# Shaping a nanobody against a helical site

A tryptophan on one of the target's helices is the landmark of this site, a bulky ring on a surface that also offers glycines, alanines, leucines and charged side chains. The target is an aldehyde ferredoxin oxidoreductase C-terminal domain-containing protein from Vulcanisaeta. Every structure and binding effect here was computed rather than measured.

Target sequence: MPLSTPPEPRDIKERILKRKGACSGSGCDAFAVWFGNEVAKYLWDHWGRELSRSGINWQKFLAILGNHTQELIDWAIRGTLSWDELLKIILGDTSIGATSTERRGGGILNYLG

Starting nanobody: QVQLVESGGGMVQPGGSLRLSCAASGFTLSDSFLSWVRRAPGKGPEWVSTILDGIGFTSYAESVEGRFTISRDNAKNTLYLQMNSLKPEDTALYYCAKTRMLNVFLYYEYWGQGTQVTVSS

A model of the two together, with the target as the first chain:
């Protein structure tokens, strides 16, 4: 069965923008962790059963989303990517990602800068 | 070997409090991102809280913010979760995890066995 198309979570997007405006220094790492988990939870609530049936557990799903951090920021913060475009990118990803070893360093500030 | 052992779960009435502990061995707690994750019956994993390296700031899921407090005791190599104003929806198996940050997402390297929290009248 194809995955559902969840509606754009405007409430989450509004909260992301509000909290991003308040982060500074190491506080932006706390924002980044919260942001990632809120988006992951929203998508997992919609897709988790079908992803699990396909052999994608929650940990692997987080790694897949992590490969699309720039697109998540473009959608939620910069406003340069639509929700529908973001979903197409995520759903088109067949990569496993570098779940075991990849670390970008510097947190979300590297993506916002 | 990295080991994480959760304890402190139990049954409480709504509005009650519990403090969960996670005894860590095989790594230095202060150099690690540490998280609590919970799993309610019939549901997938839900991130609860993370304590970050550096100056020790914390992050919480909106469902628990203001009610739960993550902390650590580096001398005892133990992570804590203080849970106040507990609600029936907090009923779950609670795990601590050693985590790394992959961009804005957490990667859970090691897990404990979990400790059960049940909130019911």
């Amino acid at each position: 069965m194809p995955l559902s198309t969840p509606p754009e979570p405007r409430d989450i997007k509004e909260r992301i923008l509000k909290r991003k405006g308040a982060c500074s220094g190491s506080g932006c790492d706390a924002f980044a962790v919260w942001f990632g988990n809120e988006v992951a939870k929203y998508l997992w609530d919609h897709w988790g059963r079908e992803l699990s049936r396909s052999g994608i557990n929650w940990q692997k799903f987080l790694a897949i989303l992590g490969n699309h951090t720039q697109e998540l920021i473009d959608w939620a913060i910069r406003g340069t990517l639509s929700w529908d475009e973001l979903l197409k990118i995520i759903l088109g990803d067949t990569s496993i990602g570098a779940t075991s070893t990849e670390r970008r360093g510097g947190g979300i500030l590297n993506y916002l800068g | 070997q990295v080991q994480l052992v959760e304890s402190g779960g139990g049954m409480v009435q709504p509005g009650g409090s519990l403090r969960l502990s996670c005894a860590a061995s095989g790594f230095t707690l202060s150099d690690s991102f540490l998280s609590w994750v919970r799993r309610a019956p019939g549901k997938g994993p839900e991130w609860v809280s993370t304590i970050l390296d550096g100056i020790g700031f914390t992050s919480y899921a909106e469902s628990v913010e203001g009610r739960f407090t993550i902390s650590r005791d580096n001398a005892k190599n133990t992570l804590y979760l203080q849970m106040n104003s507990l609600k029936p929806e907090d009923t779950a198996l609670y795990y601590c995890a050693k985590t790394r940050m992959l961009n804005v997402f957490l990667y859970y390297e090691y897990w404990g066995q979990g400790t059960q929290v049940t909130v019911s009248s």

Residues are numbered sequentially along each chain, without an antibody scheme. That tryptophan, target W58, initially met binder P45 and Y108. The binder's CDR3 loop lay across target L62, G66 and T69, while CDR2 covered target D29 and A30.

## Round 1: Y108->N

Y108->N, in CDR3, was predicted to be severely damaging. The tyrosine had rested against target W58 and L62, with its backbone hydrogen-bonded to target Q59. Asparagine gave no reliable binding pose, probably because a short amide cannot cover that hydrophobic surface.

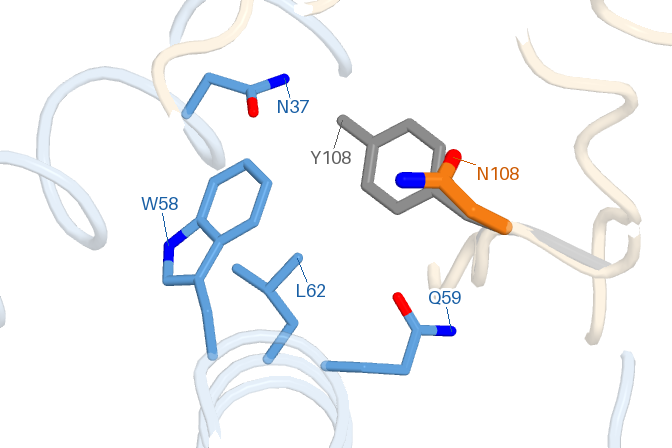
Y108->N laid onto the earlier pose, with the old side chain gray, the new one orange, and target W58, Q59 and L62 blue. The close-ups each come from a single predicted structure, whose polar contacts are dashed; only those that persist from model to model count as bonds in the text.

## Round 2: F105->Y

With F105->Y, also in CDR3, the nanobody was expected to be a far weaker binder. The phenyl ring had nestled among target G36, L65, G66 and L72, and the variant could not be placed with confidence. This snug, nonpolar spot seemed unable to accommodate an added hydroxyl.

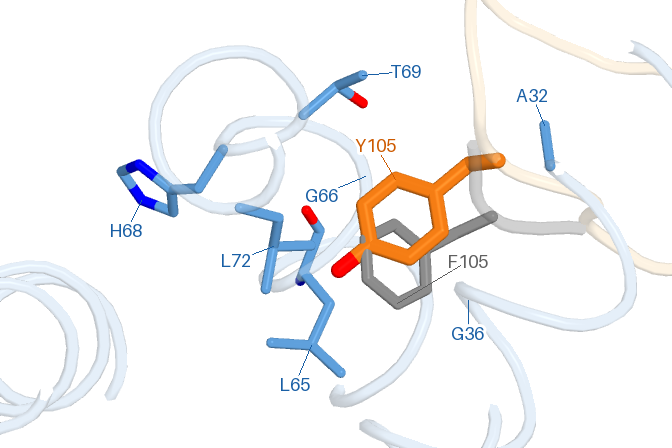
F105->Y among target G36, L65, G66 and L72.

## Round 3: Y107->L

The CDR3 edit Y107->L was predicted to be tolerated, with no clear change. Leucine kept tyrosine's contact with target Q59 and added target L62. Elsewhere, binder E62 lost both its contact with target W34 and its proximity to like-charged target E38. These shifts may have cancelled out, and the start remained the best design so far.

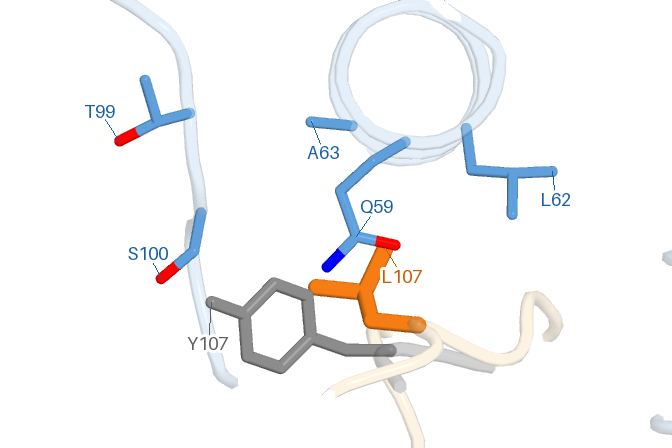
Y107->L beside target Q59, L62 and A63.

## Round 4: N103->L

N103->L, in CDR3, was predicted to be very damaging. Asparagine had touched target T69 and formed hydrogen bonds with target Y111 and the backbone of target G66. Leucine yielded no dependable pose, perhaps because it demanded room while offering no side-chain hydrogen bonds.

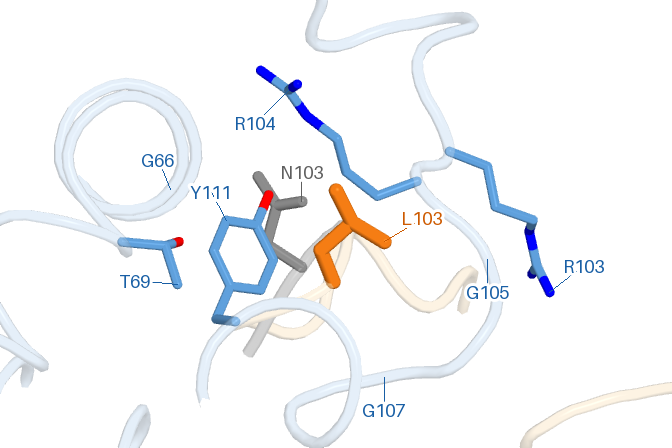
N103->L laid onto the earlier pose near target G66, T69 and Y111.

## Round 5: S59->R

A much weaker binder was expected from S59->R, in CDR2. Serine had sat against target A30 and V33, hydrogen-bonding to the A30 backbone. Arginine was probably too long for such a close approach, and the pose became uncertain.

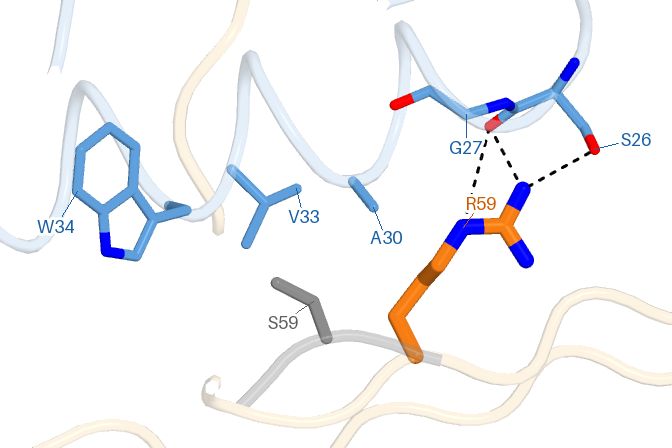
S59->R facing target A30, V33 and W34.

## Round 6: S59->K

S59->K was predicted to be severely damaging too. Serine's close fit at target A30 again gave way to an unreliable pose. Lysine is slimmer than arginine, but shares the length and positive charge that may have been unwelcome here.

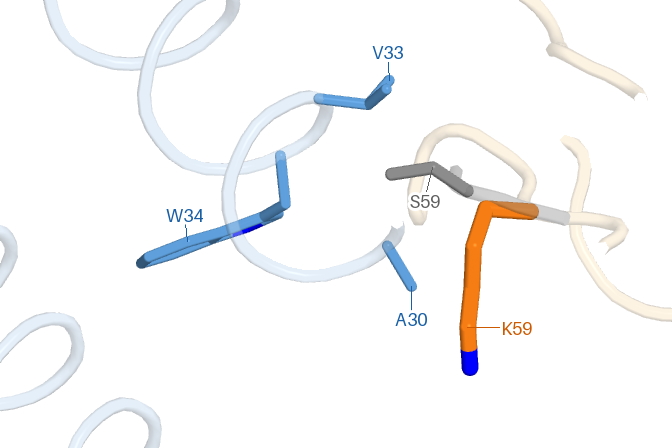
S59->K next to target A30, V33 and W34.

## Round 7: F33->E

In CDR1, F33->E was expected to make a far weaker binder. Binder F33 had no steady hold on the target, so direct contacts do not explain why the variant lacked a convincing pose. The ring may have supported the binder's own loops.

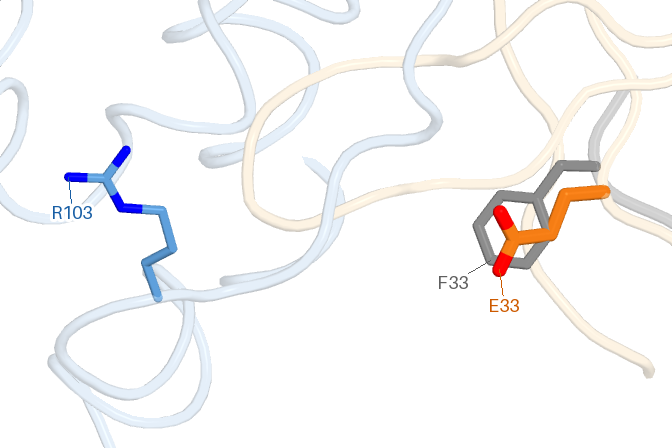
F33->E shown with target R103.

## Round 8: M101->Y

M101->Y, in CDR3, was predicted to be damaging. Methionine had only brushed target D29, V33, R103 and G107, yet tyrosine left the pose in doubt. A flexible chain may have fitted where a rigid ring could not. The start was still the best design so far.

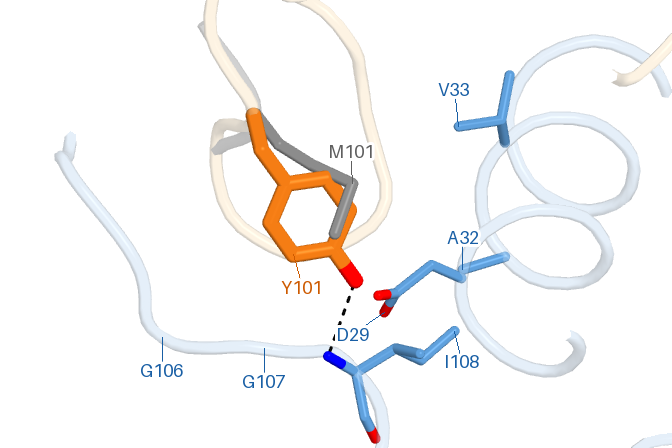
M101->Y near target D29, V33 and G107.

## Round 9: N103->G

N103->G was predicted to be advantageous and was carried forward. Glycine gave up asparagine's hydrogen bonds and merely grazed target T69 and Y111, but neighbouring binder V104 gained contacts with target F35 and G36. Glycine's small size and backbone freedom plausibly let the loop settle closer, a compensation leucine could not offer.

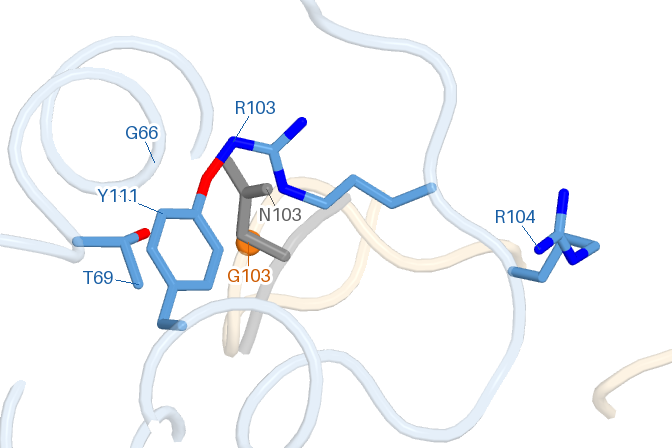
N103->G beside target G66, T69 and Y111.

## Round 10: Y108->V

Y108->V was expected to give a weaker binder than the best design so far, which now carried G103. The backbone hydrogen bond to target Q59 survived, but the contacts with target W58 and L62 disappeared. Valine is hydrophobic, yet apparently lacked the reach.

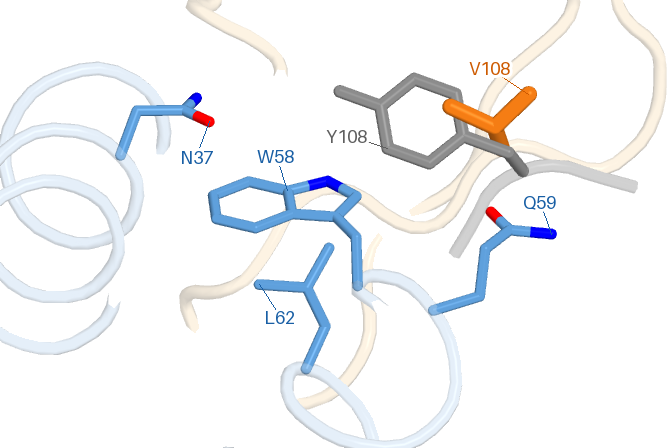
Y108->V facing target W58, Q59 and L62.

## Round 11: G103->W

G103->W was predicted to be highly damaging. Where glycine had skimmed target T69 and Y111, tryptophan produced no trustworthy pose. As with leucine, a bulky side chain probably kept the loop from seating.

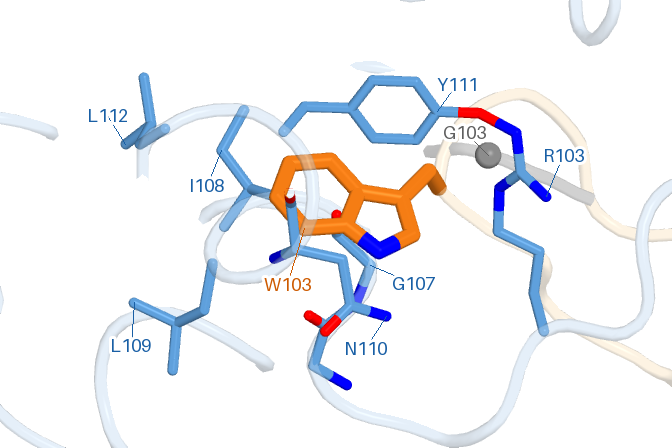
G103->W laid onto the earlier pose among target G107, I108 and Y111.

## Round 12: Y107->L

Made alongside G103, Y107->L was predicted to be advantageous and joined the best design so far. Leucine traded tyrosine's contact with target Q59 for the nonpolar target L62 and A63, and binder L102 reached target G66. CDR2 shifted too, as binder F57 left target S26 and G27 and replaced binder L52 against target D29.

Recall that this same edit made no clear difference in round 3. The glycine may have positioned the loop so that leucine could make better use of the hydrophobic patch.

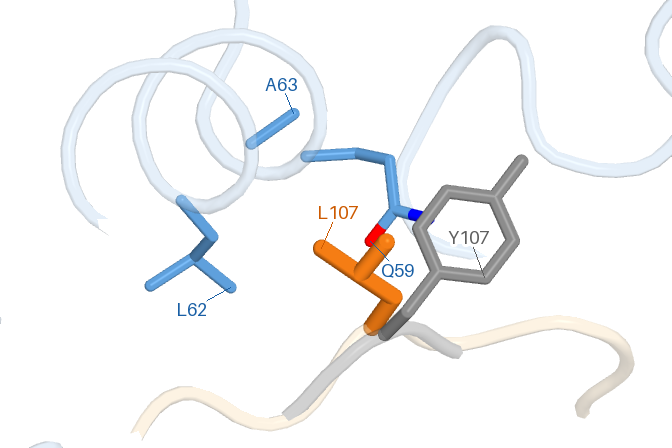
Y107->L with target Q59, L62 and A63.

## Round 13: F105->E

A far weaker binder was expected with F105->E. The ring had by now been touching target A40 as well as G36, L65, G66 and L72, and glutamate left no credible pose. Burying a charge there would be costly, which fits the idea, suggested by tyrosine, that this spot disfavours polar groups.

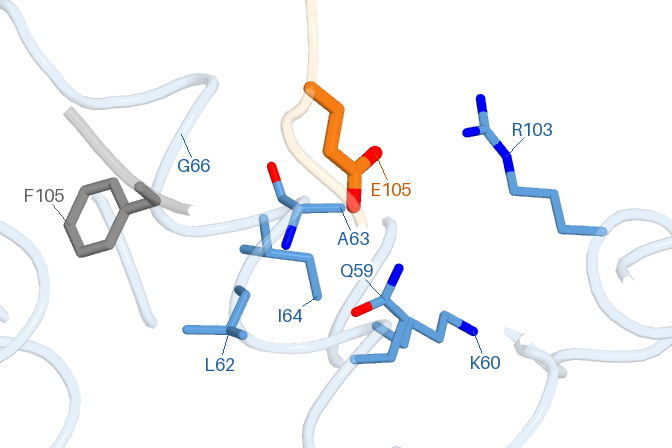
F105->E laid onto the earlier pose, with target L62, A63 and G66.

## Round 14: Y108->F

Y108->F, which removed only a hydroxyl, was predicted to be damaging. The backbone still bonded to target Q59, but the ring lost target W58 and L62. Binder F105 picked up target L62, while binder V104 lost its backbone hydrogen bond to target T69 and binder L107 lost target A63. The hydroxyl may have helped orient the ring, although the contacts show no partner for it.

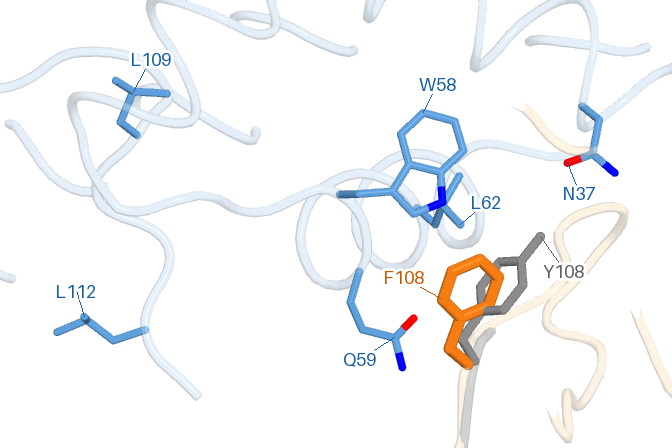
Y108->F near target N37, W58, Q59 and L62.

## Round 15: Y108->E

With Y108->E, the design was expected to be a weaker binder. Glutamate kept the backbone hydrogen bond and leaned against target Q59, but lost target W58 and L62. A carboxylate was presumably a poor match for those hydrophobic side chains, and tyrosine stayed.

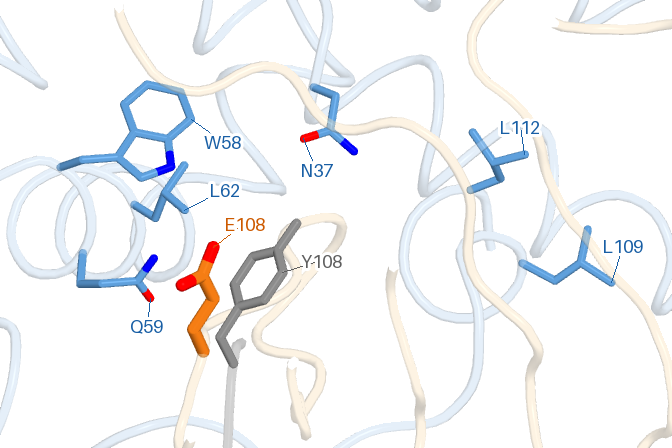
Y108->E beside target W58, Q59 and L62.

## Round 16: L107->V

L107->V was predicted to be severely damaging. Leucine had pressed against target L62 and A63, whereas valine kept no lasting contact, although binder F57 regained target S26. One carbon shorter and branched nearer the backbone, valine probably fell short of the helix. Leucine was retained.

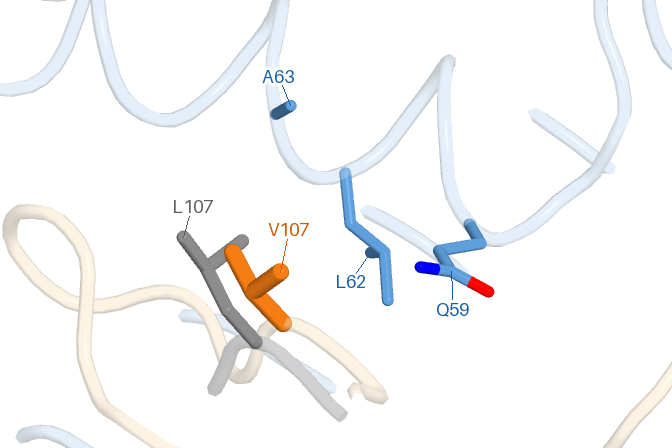
L107->V opposite target Q59, L62 and A63.

## Round 17: F57->P

F57->P, in CDR2, was expected to yield a stronger binder and was kept. Phenylalanine had lain on target D29 and A30, while proline made only glancing contact with target S26 and A30. However, binder T50 now met target V33, and binder L52 returned to target D29. A smaller, more rigid residue may have helped its neighbours sit closer.

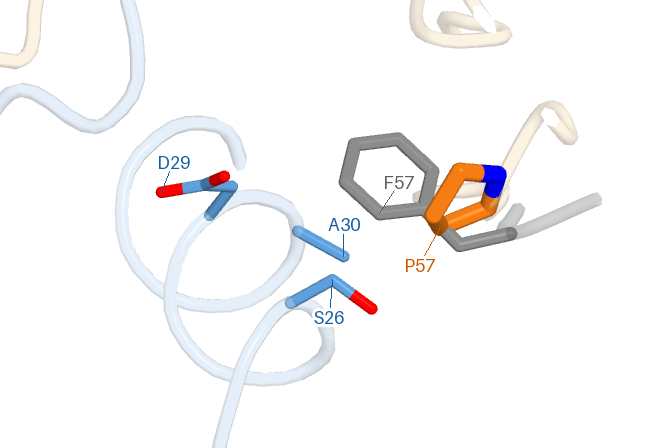
F57->P next to target S26, D29 and A30.

## F57->P + N103->G + Y107->L

The best design overall combined these three edits. It had a confidently modelled interface and was expected to be a far stronger binder than the start.

Final nanobody: QVQLVESGGGMVQPGGSLRLSCAASGFTLSDSFLSWVRRAPGKGPEWVSTILDGIGPTSYAESVEGRFTISRDNAKNTLYLQMNSLKPEDTALYYCAKTRMLGVFLLYEYWGQGTQVTVSS

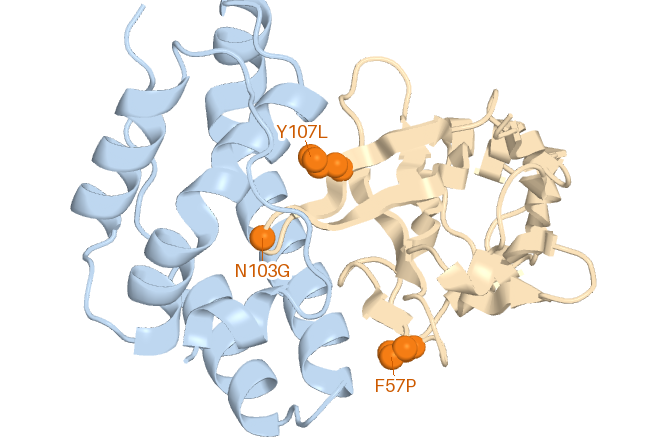
The whole final complex, with the target pale blue, the binder pale orange and F57->P + N103->G + Y107->L as orange spheres.

So what does this target want? The predictions favoured a hydrophobic CDR3 fitted closely to its helices. That meant binder V104 against target A32, F35 and I108, an unsubstituted ring at binder F105 over target G36 and G66, and leucine's reach from binder position 107 to target L62 and A63. At binder position 108, tyrosine beside target Q59 and L62 outranked every replacement tried, even phenylalanine.

Around that core, the predictions preferred compact binder residues: serine at 59 to bond with the target backbone, and glycine at 103 and proline at 57, apparently for the sake of their neighbours. The framework also took part, though it was never varied, with binder W47 on target V33, W34 and N37, and binder E62 and E65 forming salt bridges with target arginines.

The predictions argued against polar groups at binder position 105, bulky hydrophobic side chains at 103, long positive ones at 59 and a shortened one at 107. They also favoured keeping binder F33 and M101, which hardly engaged the target at first but both rested on target V33 in the final model.